Tuning a minibinder against a pentapeptide repeat protein

The binder covered a stretch of short strands and loops near the N-terminus of its target, a pentapeptide repeat-containing protein from Alphaproteobacteria. This surface mixed leucine, isoleucine and phenylalanine with charged side chains and exposed backbone.

Target sequence: MPDRRPQYDDEEHLGISFFRRSVVGDLSNLTLPRTFFGRSEIRDTRFRNTDLRESNFCWNDFVGIDFSHAVLRDCDLRASMFERVSFVEADLASADLRRSRFTNCRFDRASMEGAVLTREQGKTIALSAAQIAAVKWVDNEGEEPEGG

Starting binder: REGFFRRYPYTKGDLEEIIERFFSNLATQREDVRKNPNYSEEEKESLYAQLDSRENEVYELLDQGALDFEVANDLAYAFAQHFIEFLKKNR

This is the structural model for those sequences.
């Protein structure tokens, strides 16, 4: 019998995927690195204290989401809508937020070292002086992420 | 503007990515089971059997030529939900 299992090279194991899904629930206190959400609507969902590092969240609608204390380090959060989302005390270090819109979102005490935002986006969200100093401000939105 | 991102057609690449992530996530879950000190060997064997069963389901669909995008995406979603339940049981 030929080997039917796809070969995966040296890359880190990929996490779970939600593609073109509606997601509602409680995903708090979990370890879910390298998770993929694509073309999905995530509503009224809790990710409190959840480790989501290195996840791809491009091209989604996030509505009523609790990312408080979540680890979002190195996440790709581009090209998405965030409405009524809490990033309170979340770790957003090195996350890419370009091309995303934020309405009624909180960033209180979130770690934003090296997070990528445009200066225009910065006008739409409330950041502390320390957060403003930590963000990597860019002049343009860069290339549109794949999956759109 | 509800769910407008969900209206884009899927591509052949989308199917390949879903399949790739499915097998990669199975490998991750096998490793998580292997490393978990709270499971007895009997519990680990039961979990391995469940993972094997899911993998075999995909191979059967491939053999039958029945794995299109909608089927693959539904399997990935069901697997994601089971994986989350697994993690919640073991957090």
């Amino acid at each position: 019998m030929p080997d039917r299992r796809p070969q995966y090279d040296d890359e880190e194991h990929l996490g779970i995927s939600f593609f073109r899904r509606s997601v509602v629930g409680d995903l708090s206190n979990l370890t879910l690195p390298r998770t993929f959400f694509g073309r999905s609507e995530i509503r009224d969902t809790r990710f409190r204290n959840t480790d989501l590092r290195e996840s791809n969240f491009c091209w989604n609608d996030f509505v009523g989401i609790d990312f408080s204390h979540a680890v979002l380090r190195d996440c790709d959060l581009r090209a998405s809508m965030f409405e009524r989302v809490s990033f309170v005390e979340a770790d957003l270090a090195s996350a890419d937020l370009r091309r995303s819109r934020f309405t009624n979102c909180r960033f209180d005490r979130a770690s934003m070292e090296g997070a990528v935002l445009t200066r225009e986006q910065g006008k739409t969200i409330a950041l502390s002086a320390a957060q403003i100093a930590a963000v990597k401000w860019v002049d343009n939105e860069g290339e549109e992420p794949e999956g759109g | 503007r509800e769910g407008f991102f969900r209206r884009y057609p899927y591509t052949k690449g989308d199917l390949e990515e879903i399949i790739e992530r499915f097998f990669s996530n199975l490998a991750t879950q096998r490793e998580d089971v292997r490393k978990n000190p709270n499971y007895s060997e009997e519990e680990k064997e039961s979990l391995y059997a469940q993972l094997d069963s899911r993998e075999n389901e995909v191979y059967e669909l491939l053999d039958q030529g029945a794995l299109d995008f909608e089927v693959a995406n539904d399997l990935a979603y069901a697997f994601a939900q089971h994986f989350i339940e697994f993690l919640k049981k073991n957090r």

The binder had three helices. The first lay along the target's Leu14 to Phe19, the second met its N-terminal tail, and the third covered its Ile16, Phe18, Leu27 and Leu32. The binder's opening loop reached the target's Arg39 and Trp59. All structures and changes in binding were computed, not measured.

1. Glutamine in place of the binder's Glu2, alanine in place of Phe5 and serine in place of Pro9 left predicted binding about the same. The loop lost contacts with the target's Trp59, Asn60 and Asp61 and backbone hydrogen bonds to its Arg39. Removing a negative charge near the target's Glu41 may have compensated, as may new contacts from binder Tyr10. The starting design was retained.

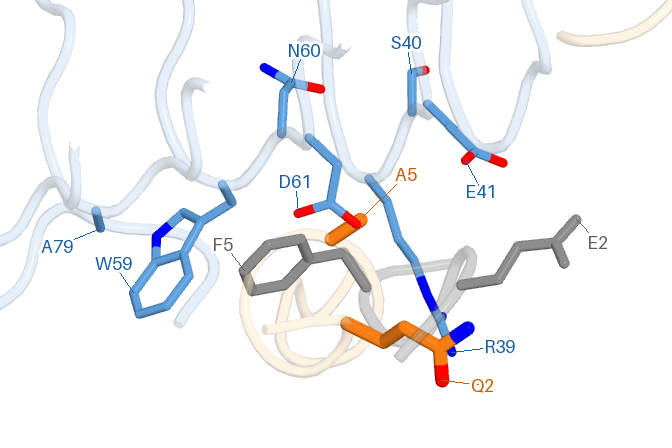
Alanine in place of Phe5 and glutamine in place of Glu2 near target Arg39, Glu41 and Trp59, with old side chains gray, new ones orange and target residues blue. Here and below, any dashes link polar atoms that lie close in one sampled model; the text follows the consensus of the predictions, so the two can differ.

2. Asparagine in place of the binder's Ser24, arginine in place of Tyr59 and aspartate in place of Asn73 were predicted to weaken binding greatly. No reliable pose emerged. All three original side chains had hydrogen-bonded to the target's backbone, and aspartate, unlike asparagine, cannot donate such a bond.

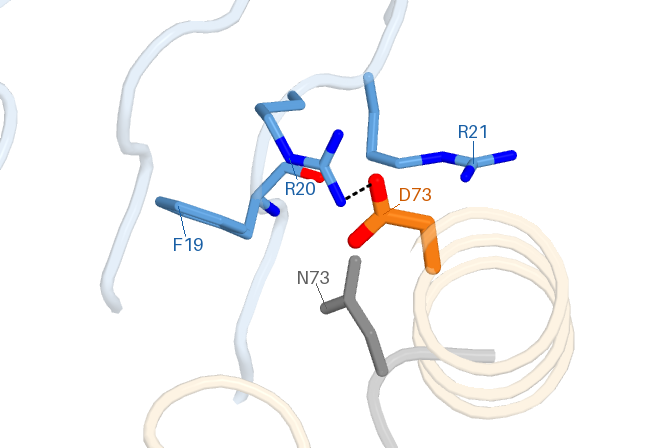
Aspartate in place of Asn73, beside target Phe19, Arg20 and Arg21.

3. With tyrosine in place of the binder's Phe5 and lysine in place of Asn73, predicted binding was weaker. The tyrosine added a hydrogen bond to the target's Asp61. The lysine, however, gave up bonds to the target's Phe19 and Arg21 and brought a positive charge close to that arginine, a plausible cost.

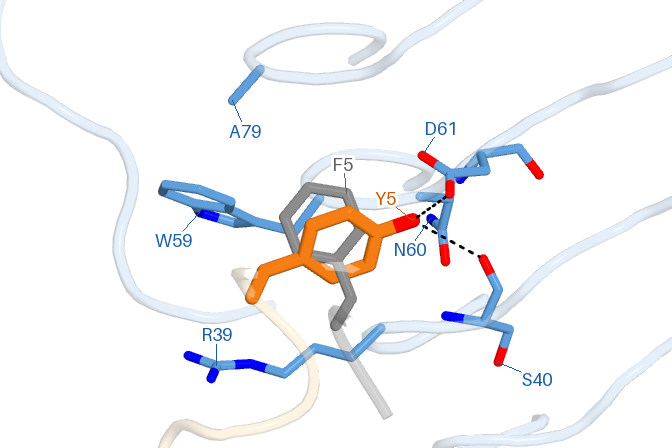
Tyrosine in place of Phe5, near target Arg39, Trp59 and Asp61.

4. Valine in place of the binder's Ala27 and serine in place of Ala80 were computed to be highly unfavorable, leaving the pose uncertain. Ala27 had made no stable contact, whereas Ala80 had rested on the target's Ile16 and Phe18. A polar hydroxyl may suit that oily patch poorly.

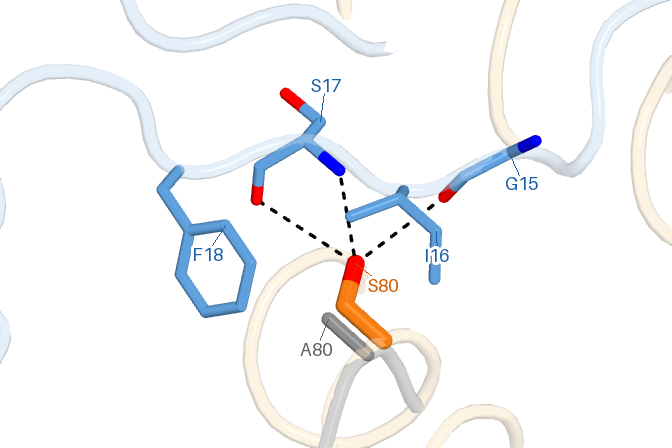
Serine in place of Ala80, beside target Ile16 and Phe18.

5. Arginine in place of the binder's Glu20 was predicted to strengthen binding. The glutamate had only leaned on the target's Leu14, while the arginine formed a salt bridge with its Glu12. Reversing the charge probably suited this acidic loop. This became the best design so far.

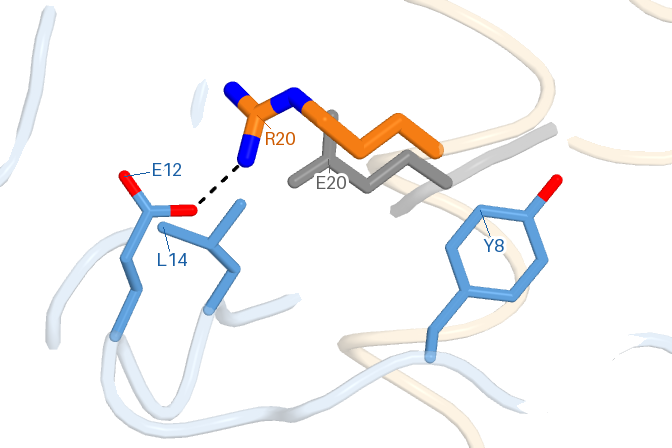
Arginine in place of Glu20, with target Tyr8, Glu12 and Leu14.

6. The design with glutamine in place of the binder's Arg21 and phenylalanine in place of Tyr77 was expected to be a much weaker binder, and it had no dependable pose. The long arginine had lain against the target's Leu14 and Phe36, and the tyrosine against its Phe18 and Arg21. Either the shorter reach or the missing hydroxyl could have mattered.

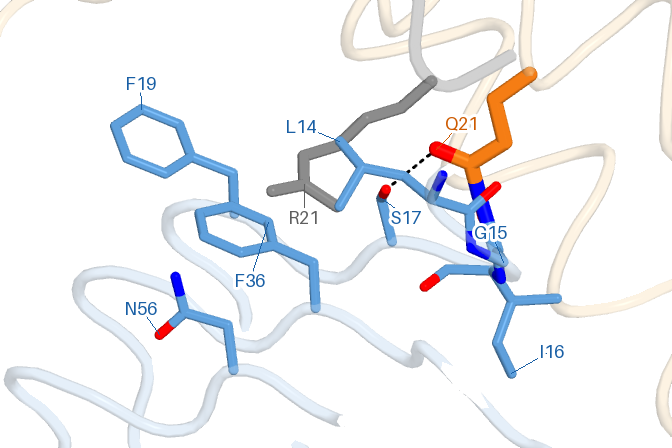
Glutamine in place of Arg21, near target Leu14, Gly15 and Phe36.

7. Tryptophan in place of the binder's Phe5 and serine in place of Asn25 made predicted binding stronger. In the best design so far, Phe5 had touched only the target's Arg39; the broader ring also reached Ser40, Trp59, Asn60 and Asp61. The serine stayed against the target's Gly15 and Ile16 but lost the asparagine's hydrogen bonds. Wider coverage may explain the gain, though neither mutation was tried alone. Both were carried forward.

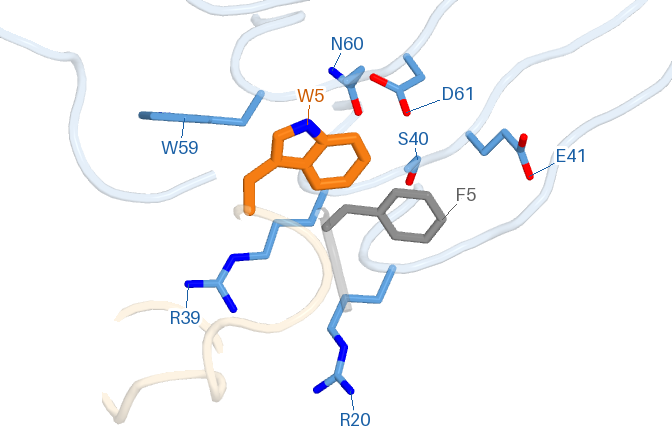
Tryptophan in place of Phe5, among target Arg39, Ser40, Trp59 and Asp61.

8. Tryptophan in place of the binder's Phe23, histidine in place of Tyr59 and lysine in place of Arg91 were computed to be unfavorable. The tryptophan gained contact with the target's Pro6 as the histidine lost it. The lysine lacked the arginine's hydrogen bond to the target's Ser28, and binder Ser24 lost one to target Asp10. No single cause stood out.

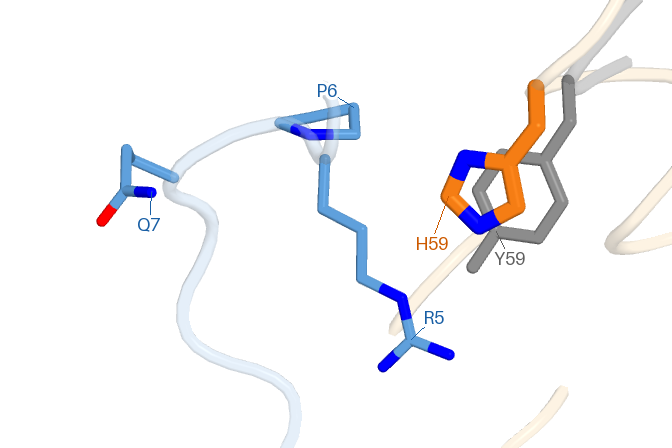
Histidine in place of Tyr59, beside target Arg5, Pro6 and Gln7.

9. Predicted binding was far weaker with alanine in place of the binder's Asp14, glutamate in place of Arg21 and tryptophan in place of Phe23. The complex could not be modelled with confidence. Asp14 had touched the target's Phe19, and Phe23 its Tyr8. The arginine had hydrogen-bonded to the backbone of the target's Gly15 and Arg34, a role glutamate is poorly equipped to fill.

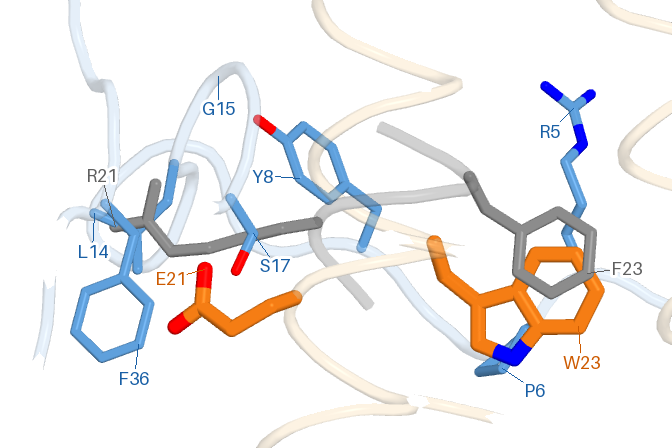
Glutamate in place of Arg21 and tryptophan in place of Phe23, near target Tyr8, Leu14 and Phe36.

10. Isoleucine in place of the binder's Trp5, tyrosine in place of Ser25 and aspartate in place of Asn56 were predicted to weaken binding sharply. The isoleucine left the patch around the target's Arg39 and Trp59 for its Arg20. The tyrosine kept the serine's partners, and position 56 stayed out of contact. Losing the ring may have contributed, but alanine there had been tolerated in round 1, so the explanation is incomplete.

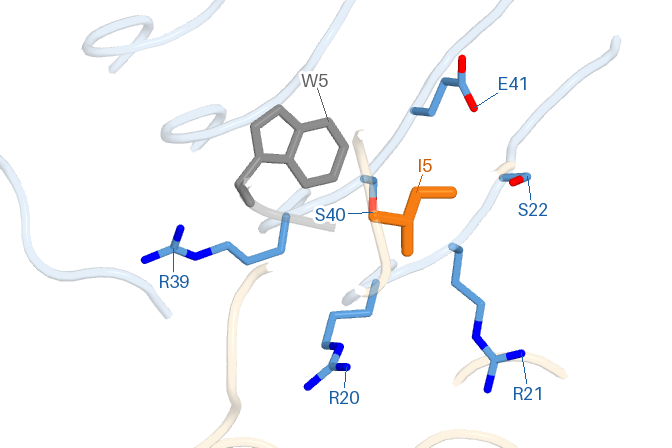
Isoleucine in place of Trp5 near target Arg20, Arg39 and Glu41, with the old binder laid onto the new pose.

11. Leucine in place of the binder's Arg20, proline in place of Ala76 and tyrosine in place of Phe83 were computed to be very unfavorable, with no trustworthy pose. Each carried a risk. Leucine could not keep the salt bridge to the target's Glu12, proline tends to break helices, and tyrosine added a hydroxyl to a ring that had sat on the target's Ile16 and Leu32.

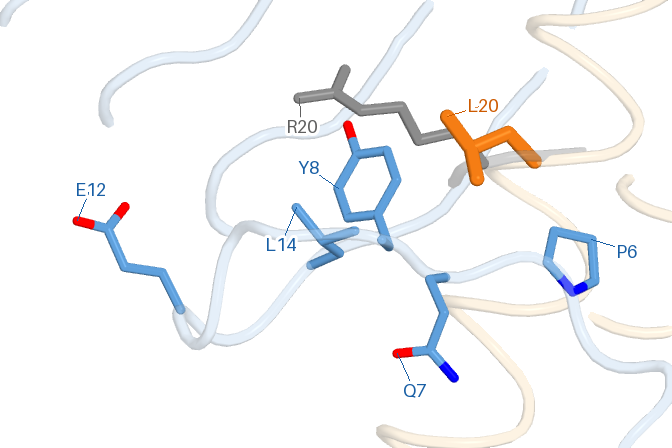
Leucine in place of Arg20, with target Tyr8, Glu12 and Leu14.

12. With tryptophan in place of the binder's Ile84, the design was expected to be a far weaker binder. The ring reached the target's Val23, Leu32 and Phe37 but left its Ile16, and backbone hydrogen bonds from binder Tyr8 and Asn73 disappeared. The extra bulk probably disturbed the fit elsewhere, so touching more residues did not help.

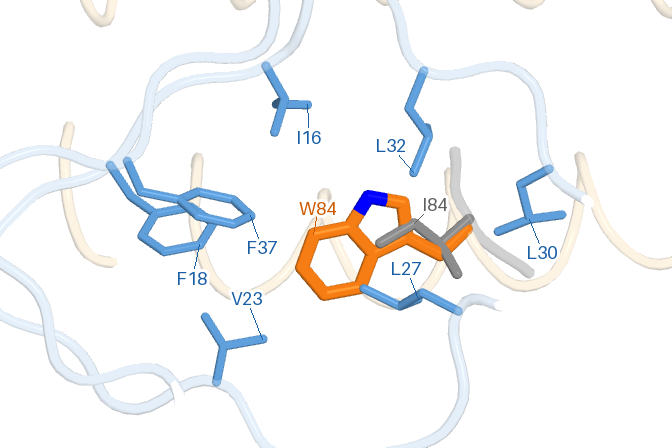
Tryptophan in place of Ile84, among target Ile16, Phe18, Leu27 and Leu32.

13. Serine in place of the binder's Phe23, lysine in place of Asn56 and tyrosine in place of Arg91 made predicted binding much weaker. The pose shifted, and the small serine lost contact with the target's Tyr8, perhaps removing a support. The tyrosine traded a hydrogen bond to the target's Ser28 for one to its Thr31, while the lysine found no steady partner.

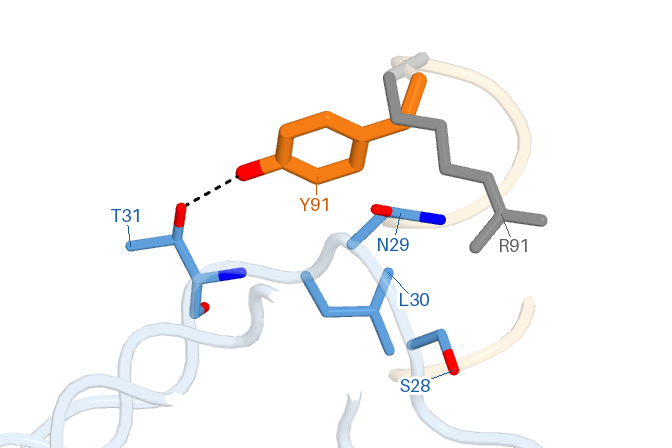
Tyrosine in place of Arg91, beside target Ser28, Leu30 and Thr31.

14. Arginine in place of the binder's Glu31, arginine in place of Tyr59 and glutamine in place of Arg91 were predicted to strengthen binding. Position 31, previously out of contact, formed a salt bridge with the target's Asp10. Position 59 let go of the target's Arg5 and Pro6, and position 91 lost its bond to target Ser28. The new charge pair was the likeliest benefit, though it was not isolated. All three mutations entered the best design so far.

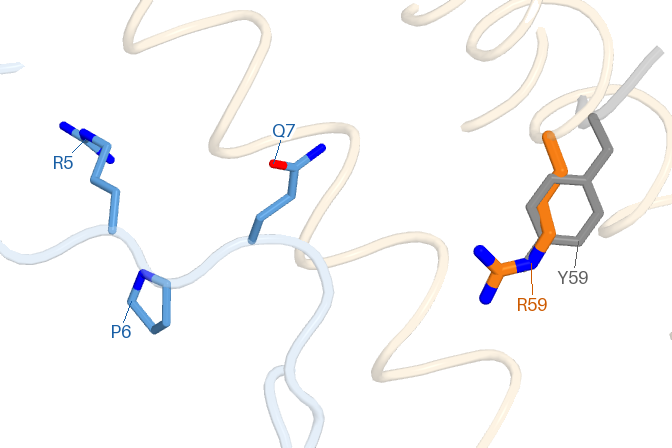
Arginine in place of Tyr59, near target Arg5, Pro6 and Gln7.

15. Asparagine in place of the binder's Ser24 was computed to be strongly unfavorable. It kept the hydrogen bond to the target's Leu14 and added one to its Asp9. However, binder Glu17 lost contact with target Phe36, and binder Arg21 with target Gly15. The larger side chain may have nudged the helix out of place, which would also fit round 2.

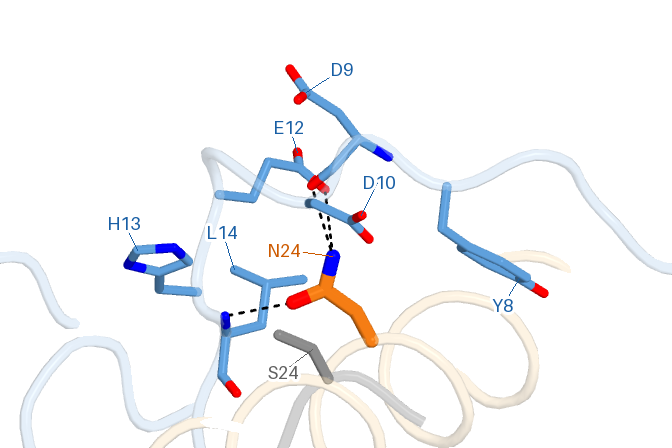
Asparagine in place of Ser24, near target Asp9, Asp10 and Leu14.

16. Glutamate in place of the binder's Asp14 was predicted to weaken binding substantially. Both residues touched the target's Phe19 and formed a salt bridge with its Arg39, so the local contacts did not explain the result. The links to the target's Phe36 and Gly15 again vanished, suggesting that one extra carbon shifted the helix.

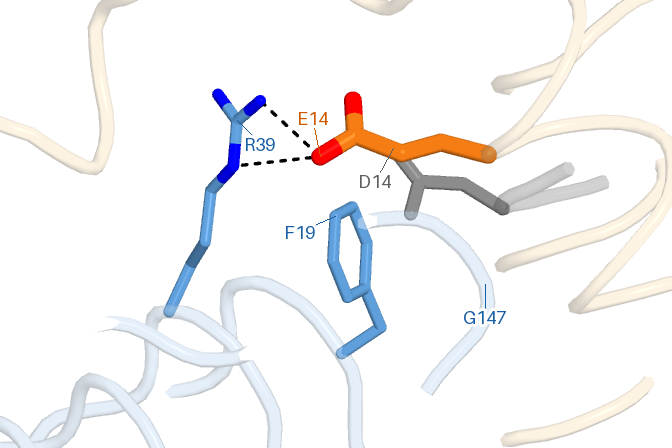
Glutamate in place of Asp14, with target Phe19, Arg39 and Gly147.

The best design overall came from round 14 and carried Trp5, Arg20, Ser25, Arg31, Arg59 and Gln91. Its interface was modelled with confidence, and its predicted binding was far stronger than at the start.

Final binder: REGFWRRYPYTKGDLEEIIRRFFSSLATQRRDVRKNPNYSEEEKESLYAQLDSRENEVRELLDQGALDFEVANDLAYAFAQHFIEFLKKNQ

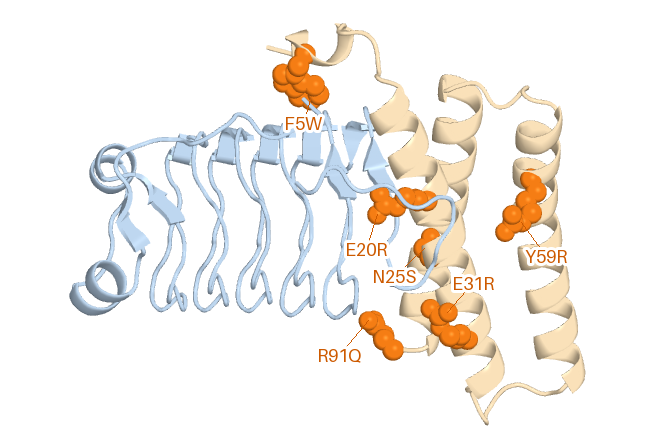
The whole final complex, with the target pale blue, the binder pale orange and side chains that differ from the start as orange spheres.

The predictions favored positive charge facing the target's acidic loop: binder Arg20 opposite Glu12 and, less certainly, binder Arg31 opposite Asp10. They also favored preserving a close fit, with the binder's short Asp14 beside target Arg39, its small Ser24 against target Leu14, and its moderately sized Ile84 on target Ile16, Phe18 and Leu27. Enlarging any of these three was computed to be costly, even when new contacts appeared.

Evidence from combined mutations was less direct. It favored tryptophan at binder position 5 over target Arg39, phenylalanine at 23 against target Tyr8, and arginine at 21 and asparagine at 73 for hydrogen bonds to the target's backbone. It also supported keeping the binder's Tyr77, Ala80 and Phe83 on the target's hydrophobic patch, while avoiding proline in that helix and positive charge beside the target's Arg21.